# Designing a minibinder for Pso o 2

The target is the mite group 2 allergen Pso o 2, from *Psoroptes ovis*.

Target sequence: GKVKFQDCGKGEVESLEVEGCSGDYCVIHKGKKLDLAISVTSNQDSANLKLDIVADINGVQIEVPGVDHDGCHYVKCPIKKGQHFDVKYTYSIPAILPTTKAKIIAKIIGDKGLGGCIVINGEIQD

Starting binder: NELNVAELTEEERLLYLKEEKQLLVIIKRMIKMYKAEKGANAGDSEEAAKIQAKIEMLQGFYAYFQEIKGELQ

The two are predicted to dock like this:
């Protein structure tokens, strides 16, 4: 459902949908797939899009494993300033992850810099 | 909660081993990054200590996942 996220950008991210969660705290389950959709209004003309996703666990930032960082695999590039686009992504959650609370920091980065930034609070469970 | 290696199929064991290897590479890269950051902050003992605490936490994660990797092999 709809997820309430903390905006660390300038309002470029319009909405976040995550299957199996809603509100401001997401519980994800090890070894399962996570379907998500991020709606964005582009702040720039860009030929490329980078998806940068890290987990903050007790103040330590760790890259999220197994992410395809090429956003152009999920939207038609190039994008234009003012363009609305959706990134639909299915993430396979590794089964070996520890049970822990984490903040997920997700950024979309174009040729001219940051194109969106969100923080989601959550935890990893069985 | 805990991974029970004895109950895994061969397919599951190979998948989890791949996941462990990917995560270990990520953790090692992050440790290297924070060690460089600590060096860049050598003149600020408080900041260096905060960065060292992050390194030690990552080293603990590395040891934990290295043990799981050993169990999967």
């Amino acid at each position: 459902g709809k997820v309430k996220f903390q905006d660390c950008g300038k309002g470029e991210v319009e909405s976040l949908e995550v299957e199996g969660c809603s509100g401001d705290y997401c519980v994800i389950h090890k070894g399962k797939k996570l379907d998500l959709a991020i709606s964005v209004t582009s702040n720039q003309d860009s030929a490329n899009l980078k998806l940068d996703i890290v987990a903050d666990i007790n103040g330590v930032q760790i890259e999220v494993p197994g992410v395809d960082h090429d956003g152009c695999h999920y939207v038609k590039c190039p994008i234009k300033k003012g363009q609305h686009f959706d990134v639909k992504y299915t993430y396979s959650i590794p089964a070996i992850l520890p049970t822990t609370k984490a903040k997920i920091i997700a950024k979309i980065i174009g040729d001219k810099g940051l194109g969106g930034c969100i923080v989601i609070n959550g935890e990893i469970q069985d | 909660n805990e991974l029970n290696v004895a109950e895994l199929t061969e397919e599951e064991r190979l998948l989890y081993l791949k996941e462990e290897k990917q995560l270990l590479v990520i953790i090692k890269r992050m440790i290297k990054m924070y060690k460089a950051e600590k060096g860049a902050n050598a003149g600020d003992s408080e900041e260096a200590a905060k960065i060292q605490a992050k390194i030690e936490m990552l080293q603990g994660f590395y040891a934990y996942f290295q043990e799981i990797k050993g169990e999967l092999q």

All structures and binding effects here, however plausible, are computed rather than measured.

## The binder's N-terminal loop

Q: Is the starting binder improved by Glu2Asn?

A: It appears not; predicted binding stays about the same. Neither version can be placed reliably on the target, so there are no contacts to interpret. The start remains the best design so far.

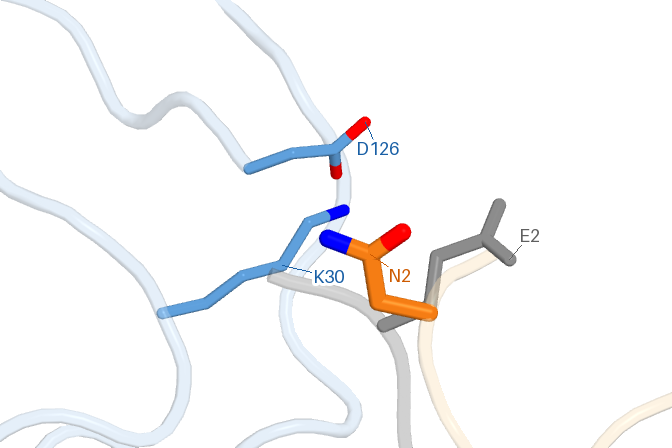
Glu2Asn near target Lys30 and Asp126, with the old binder laid onto the new pose, the old side chain gray, the new one orange and target residues blue. Only one of the repeated predictions is pictured each time, with dashes for its possible hydrogen bonds; the text goes by what most predictions agree on, which may be fewer bonds.

Q: After Asn1His, how well does the binder bind?

A: About as well as before, the prediction suggests. Where the start has no dependable placement, His1 rests against target Lys30 and Asp126 and hydrogen-bonds to the latter. These contacts bring no clear advantage, and the swap is dropped.

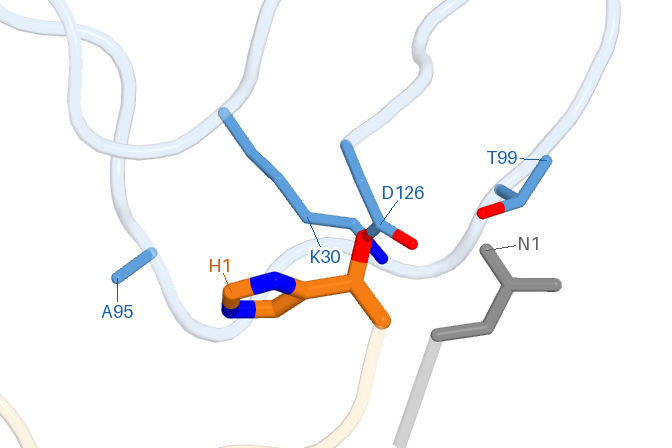
Asn1His with target Lys30, Ala95, Thr99 and Asp126.

## The helices and the target's proline-bearing loops

Q: Does Glu20Ala/Ile26Gln compromise recognition of the target?

A: No, predicted recognition improves greatly. The binder now has a defined pose, with Ala20 of helix 1 grazing target Ile96 and Gln26 lying against target Pro65. Removing a charge beside a hydrophobic residue may help, but this step cannot separate the two swaps. Both carry forward.

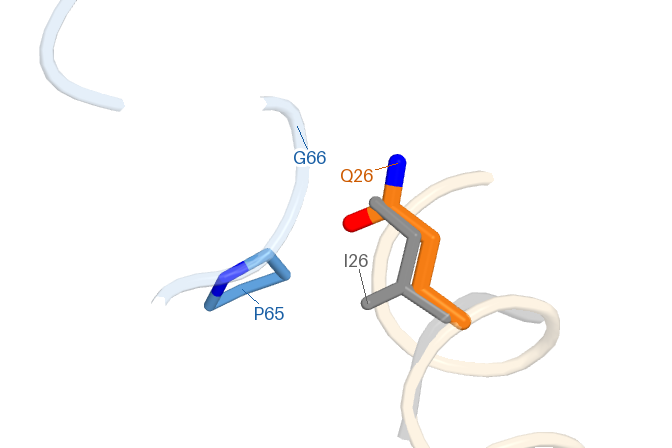
Ile26Gln with target Pro65 and Gly66, the old binder overlaid on the new pose.

Q: Is Glu19Tyr a neutral change as far as binding goes?

A: No, it is predicted to be slightly beneficial. Glu19, on helix 1, touches target Pro94, Ala95 and Ile96, hydrogen-bonding to the backbone of the last two. The pose shifts, and Tyr19 spans target Pro65, Gly66 and Pro94, plausibly because aromatic rings sit well against prolines. Binder Leu3 and Tyr16 gain contacts, while binder Glu2 and Leu23 lose some. Tyr19 is kept.

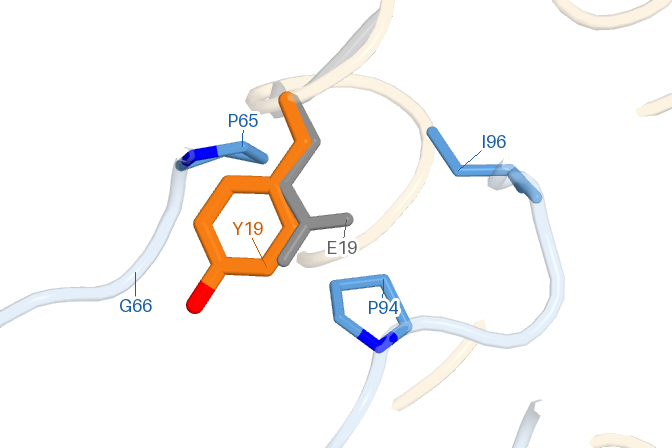
Glu19Tyr with target Pro65, Gly66, Pro94 and Ile96, the old binder overlaid on the new pose.

Q: Briefly: Tyr19Asn and binding?

A: It impairs predicted binding. Of tyrosine's three target partners, the short, polar asparagine retains only Pro65. Losing the bridge to Pro94 probably outweighs a new hydrogen bond from binder Glu2 to the backbone of target Asp126. Tyr19 stays.

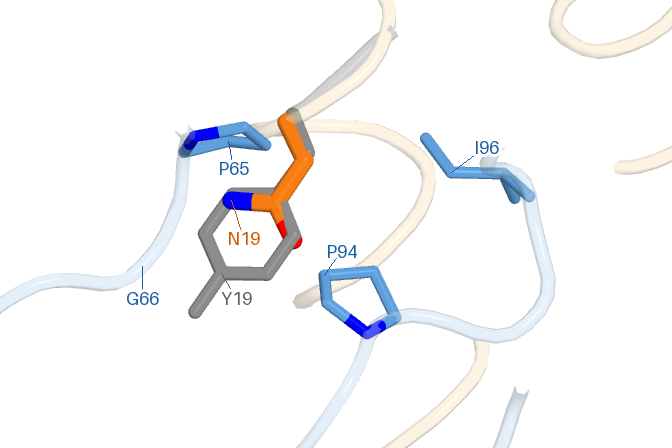
Tyr19Asn beside target Pro65, Gly66, Pro94 and Ile96.

Q: How is the thermodynamic favourability of binding affected by Leu72Met?

A: It is computed to be essentially unaffected. Leu72, at the end of helix 2, only brushes target Ile96, and methionine finds no lasting partner. The position seems peripheral, although some contacts elsewhere change. The swap is not kept.

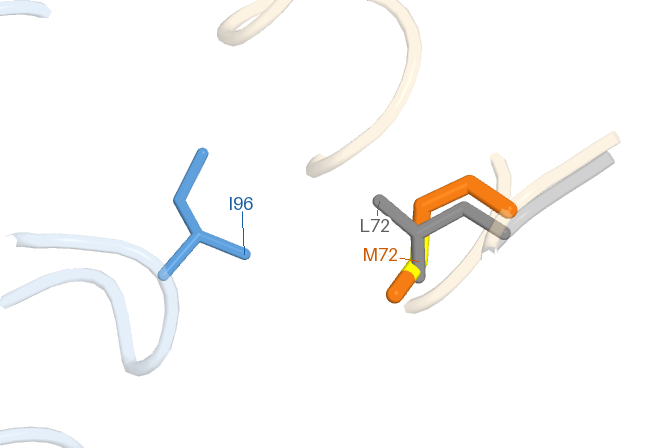
Leu72Met with target Ile96.

Q: Is the binder improved by Tyr19Phe?

A: It appears not; modelled binding hardly changes. Phenylalanine covers target Pro65, Gly66 and Pro94 just as tyrosine does, suggesting that the hydroxyl is dispensable. The best design so far retains Tyr19.

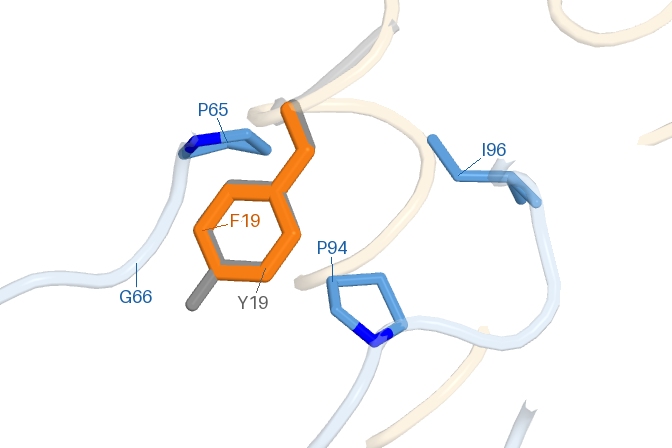
Tyr19Phe with target Pro65, Gly66, Pro94 and Ile96.

Q: After Tyr16Asn/Met57Phe, how well does the binder bind?

A: It is expected to bind slightly less well. On helix 1, Asn16 keeps tyrosine's hydrogen bond to the target's Ala95 backbone and its contact with Ile96, but loses the packing against Pro94 and Ala95. On helix 2, Phe57 meets target Ile57, Asn58 and Val60, as methionine does. Binder Tyr64 also lets go of target Leu97. Lost packing may explain the dip, but neither swap is tested alone, and neither is kept.

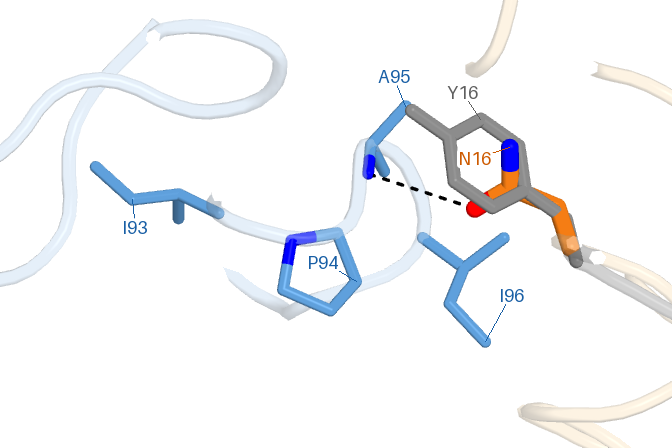
Tyr16Asn with target Ile93, Pro94, Ala95 and Ile96.

## Helix 2 and the N-terminal loop

Q: Does Leu58Asp compromise recognition of the target?

A: Yes, predicted recognition suffers badly. Leu58 sits against target Val60, whereas aspartate touches and hydrogen-bonds to target Asn58. The pose shifts, and binder Leu3 and Tyr16 lose contacts around target Ala95. Putting a charge beside a hydrophobic strand residue likely costs far more than the hydrogen bond repays. Leu58 stays.

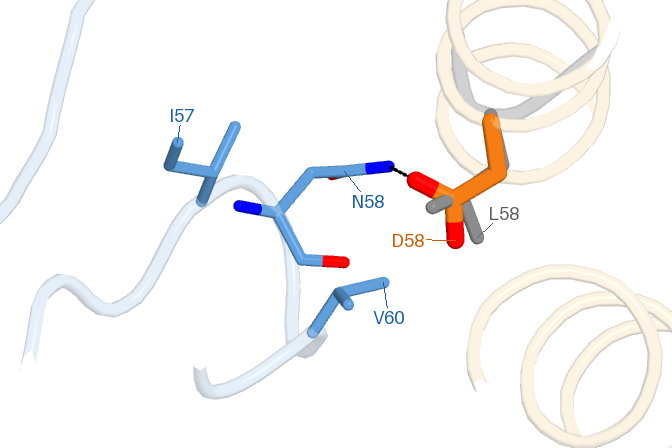
Leu58Asp with target Ile57, Asn58 and Val60, the old binder overlaid on the new pose.

Q: Is Tyr64Arg a neutral change for binding?

A: Yes, it is predicted to be about neutral. Tyr64 hydrogen-bonds to the backbone of target Ile96 and Leu97 and leans on Leu97 and Pro98; arginine makes no persistent contact. Gains at binder Asn1 and Lys54 might compensate, but the contacts do not clearly explain this tolerance. Tyr64 is retained.

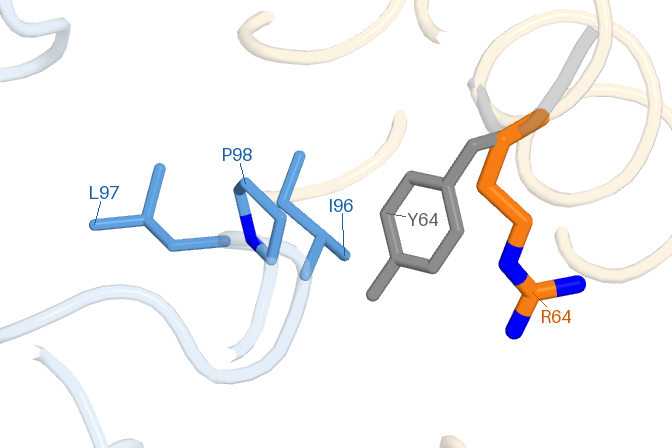
Tyr64Arg with target Ile96, Leu97 and Pro98.

Q: Briefly: what does Glu2Asn do for binding in the best design so far?

A: It slightly improves predicted binding. Glu2 lies against target Asp126, bringing two negative charges together, while neutral Asn2 hydrogen-bonds to that residue. Relief of repulsion is the likely benefit. The same swap makes no clear difference in the first step, perhaps because it needs a settled pose to matter. Asn2 carries forward.

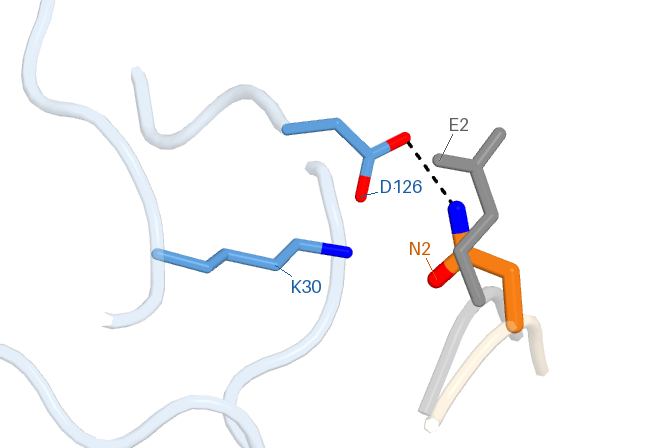
Glu2Asn with target Lys30 and Asp126.

## The helix faces along the target's strands and loops

Q: How does Met30Leu/Glu71Ala affect the thermodynamic favourability of binding?

A: The computed favourability is about the same. Either side chain at binder position 30 only skims target Val60, Gln61 and Ile62, and neither at position 71 holds on to the target. Little seems to be at stake, and both swaps are set aside.

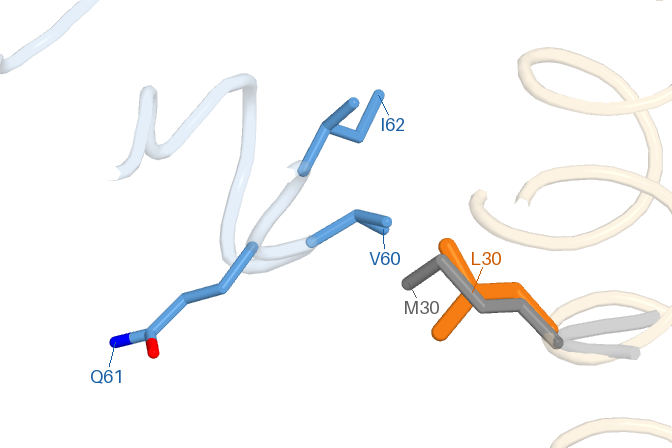
Met30Leu with target Val60, Gln61 and Ile62.

Q: Is the binder improved by Ala20Met?

A: It appears not; predicted binding worsens. Methionine presses against target Ile96, which alanine scarcely reaches, but binder Phe65 loses its own contact with Ile96. The larger side chain may crowd out a useful neighbour. Ala20 stays.

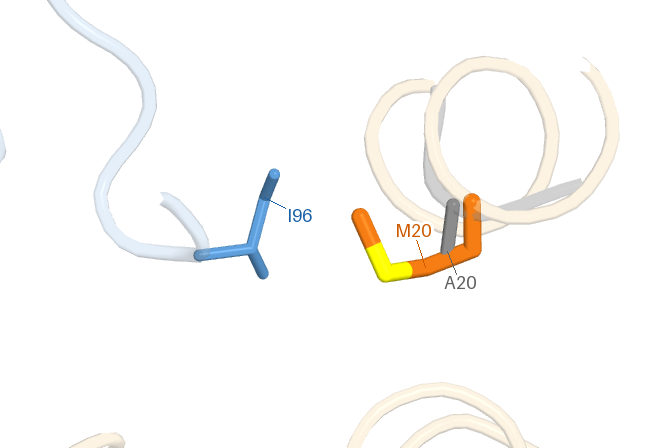
Ala20Met with target Ile96.

Q: After Tyr19Ile, how well does the binder bind?

A: It is expected to bind about as well as before. Isoleucine trades target Gly66 for Ile96 while still reaching Pro65 and Pro94, so an aromatic ring seems unnecessary. The swap is not carried forward.

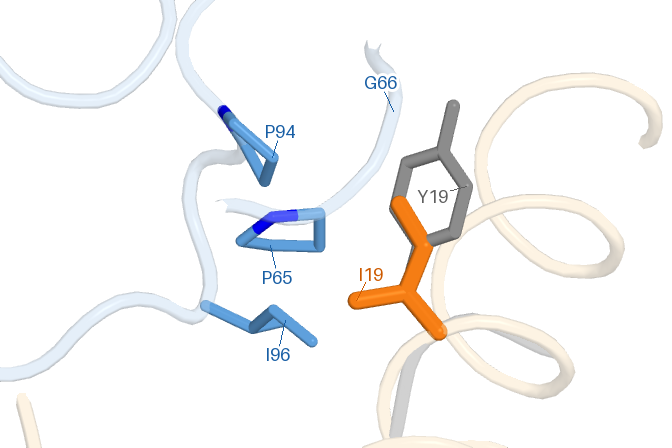
Tyr19Ile among target Pro65, Gly66, Pro94 and Ile96.

Q: Does Tyr19His/Met30Leu compromise recognition of the target?

A: No, modelled recognition is essentially unaffected. His19 gives up target Gly66 but, although fairly polar, still lies against both prolines. Leu30, like methionine, stays at the fringe of target Val60, Gln61 and Ile62. Neither swap is kept.

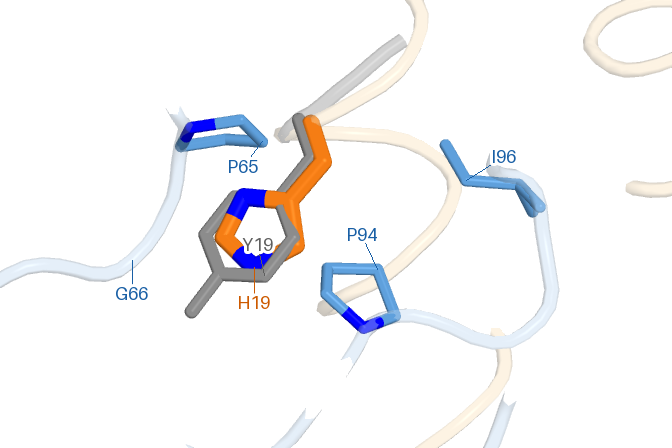
Tyr19His with target Pro65, Gly66, Pro94 and Ile96.

Q: Is Tyr19Met neutral as far as binding goes?

A: Yes, roughly neutral in the prediction. Methionine also loses target Gly66 and keeps Pro65 and Pro94. Reaching both prolines seems to be what counts: every residue that matches tyrosine here does so, while glutamate and asparagine each reach only one. Tyr19 remains.

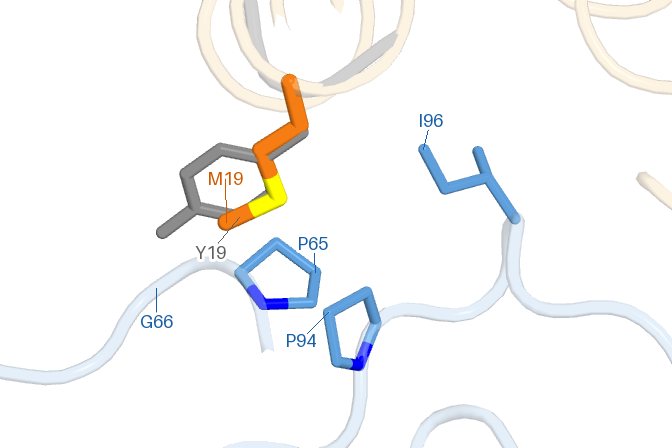
Tyr19Met beside target Pro65, Gly66, Pro94 and Ile96.

Q: Briefly: Lys54Leu and binding?

A: No appreciable effect is predicted. Lys54, on helix 2, already rests on target Val60, and leucine adds Gly59. Contacts lost at binder Asn2, Met57 and Phe61 may offset that gain. Lys54 stays.

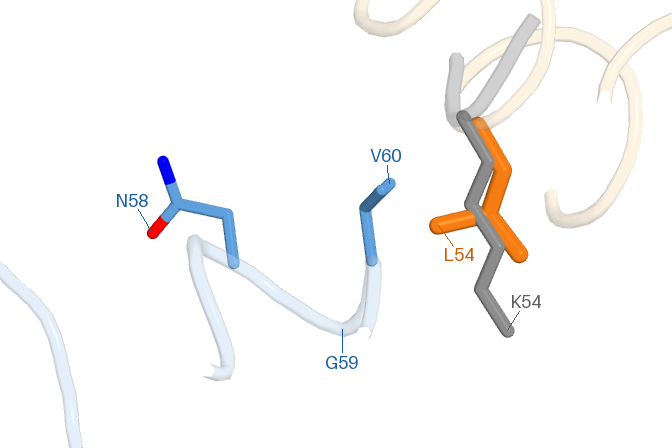
Lys54Leu with target Asn58, Gly59 and Val60.

## The whole interface

The best design overall carries Glu2Asn/Glu19Tyr/Glu20Ala/Ile26Gln. It has a confidently modelled interface and is predicted to bind far better than the start.

Final binder: NNLNVAELTEEERLLYLKYAKQLLVQIKRMIKMYKAEKGANAGDSEEAAKIQAKIEMLQGFYAYFQEIKGELQ

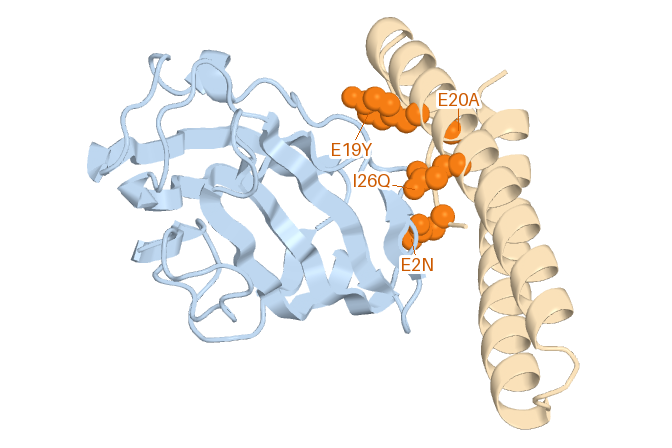
The final complex, with the target pale blue, the binder pale orange and the side chains that differ from the start as orange spheres.

The predictions favor a largely hydrophobic face built from both helices. On helix 1, position 19 needs a side chain that spans target Pro65 and Pro94; Tyr, Phe, Ile, His and Met all serve. Binder Tyr16, helped by Leu3 from the N-terminal loop, covers the target's Pro94 to Ile96 stretch, where small Ala20 is the preferred neighbour. Binder Leu23 meets target Pro65, while binder Gln26 now lies against target Ile62 and Glu63 and hydrogen-bonds to the latter's backbone.

On helix 2, the predictions favor nonpolar Leu58 against target Val60, which binder Tyr34, Lys54 and Met57 also surround. Binder Phe61 links target Ile57, Ile62 and Pro98, and binder Phe65 and Ile68 cover target Ile96, though these three binder positions are never varied. Near target Asp126, a neutral hydrogen-bonding residue at binder position 2 gives a slight edge. Binder positions 1, 30, 54, 64, 71 and 72 tolerate the swaps tried.

The predictions argue most strongly against aspartate at binder position 58. They also disfavor bulk at 20, a short polar side chain at 19 and, more mildly, glutamate at 2 or 19.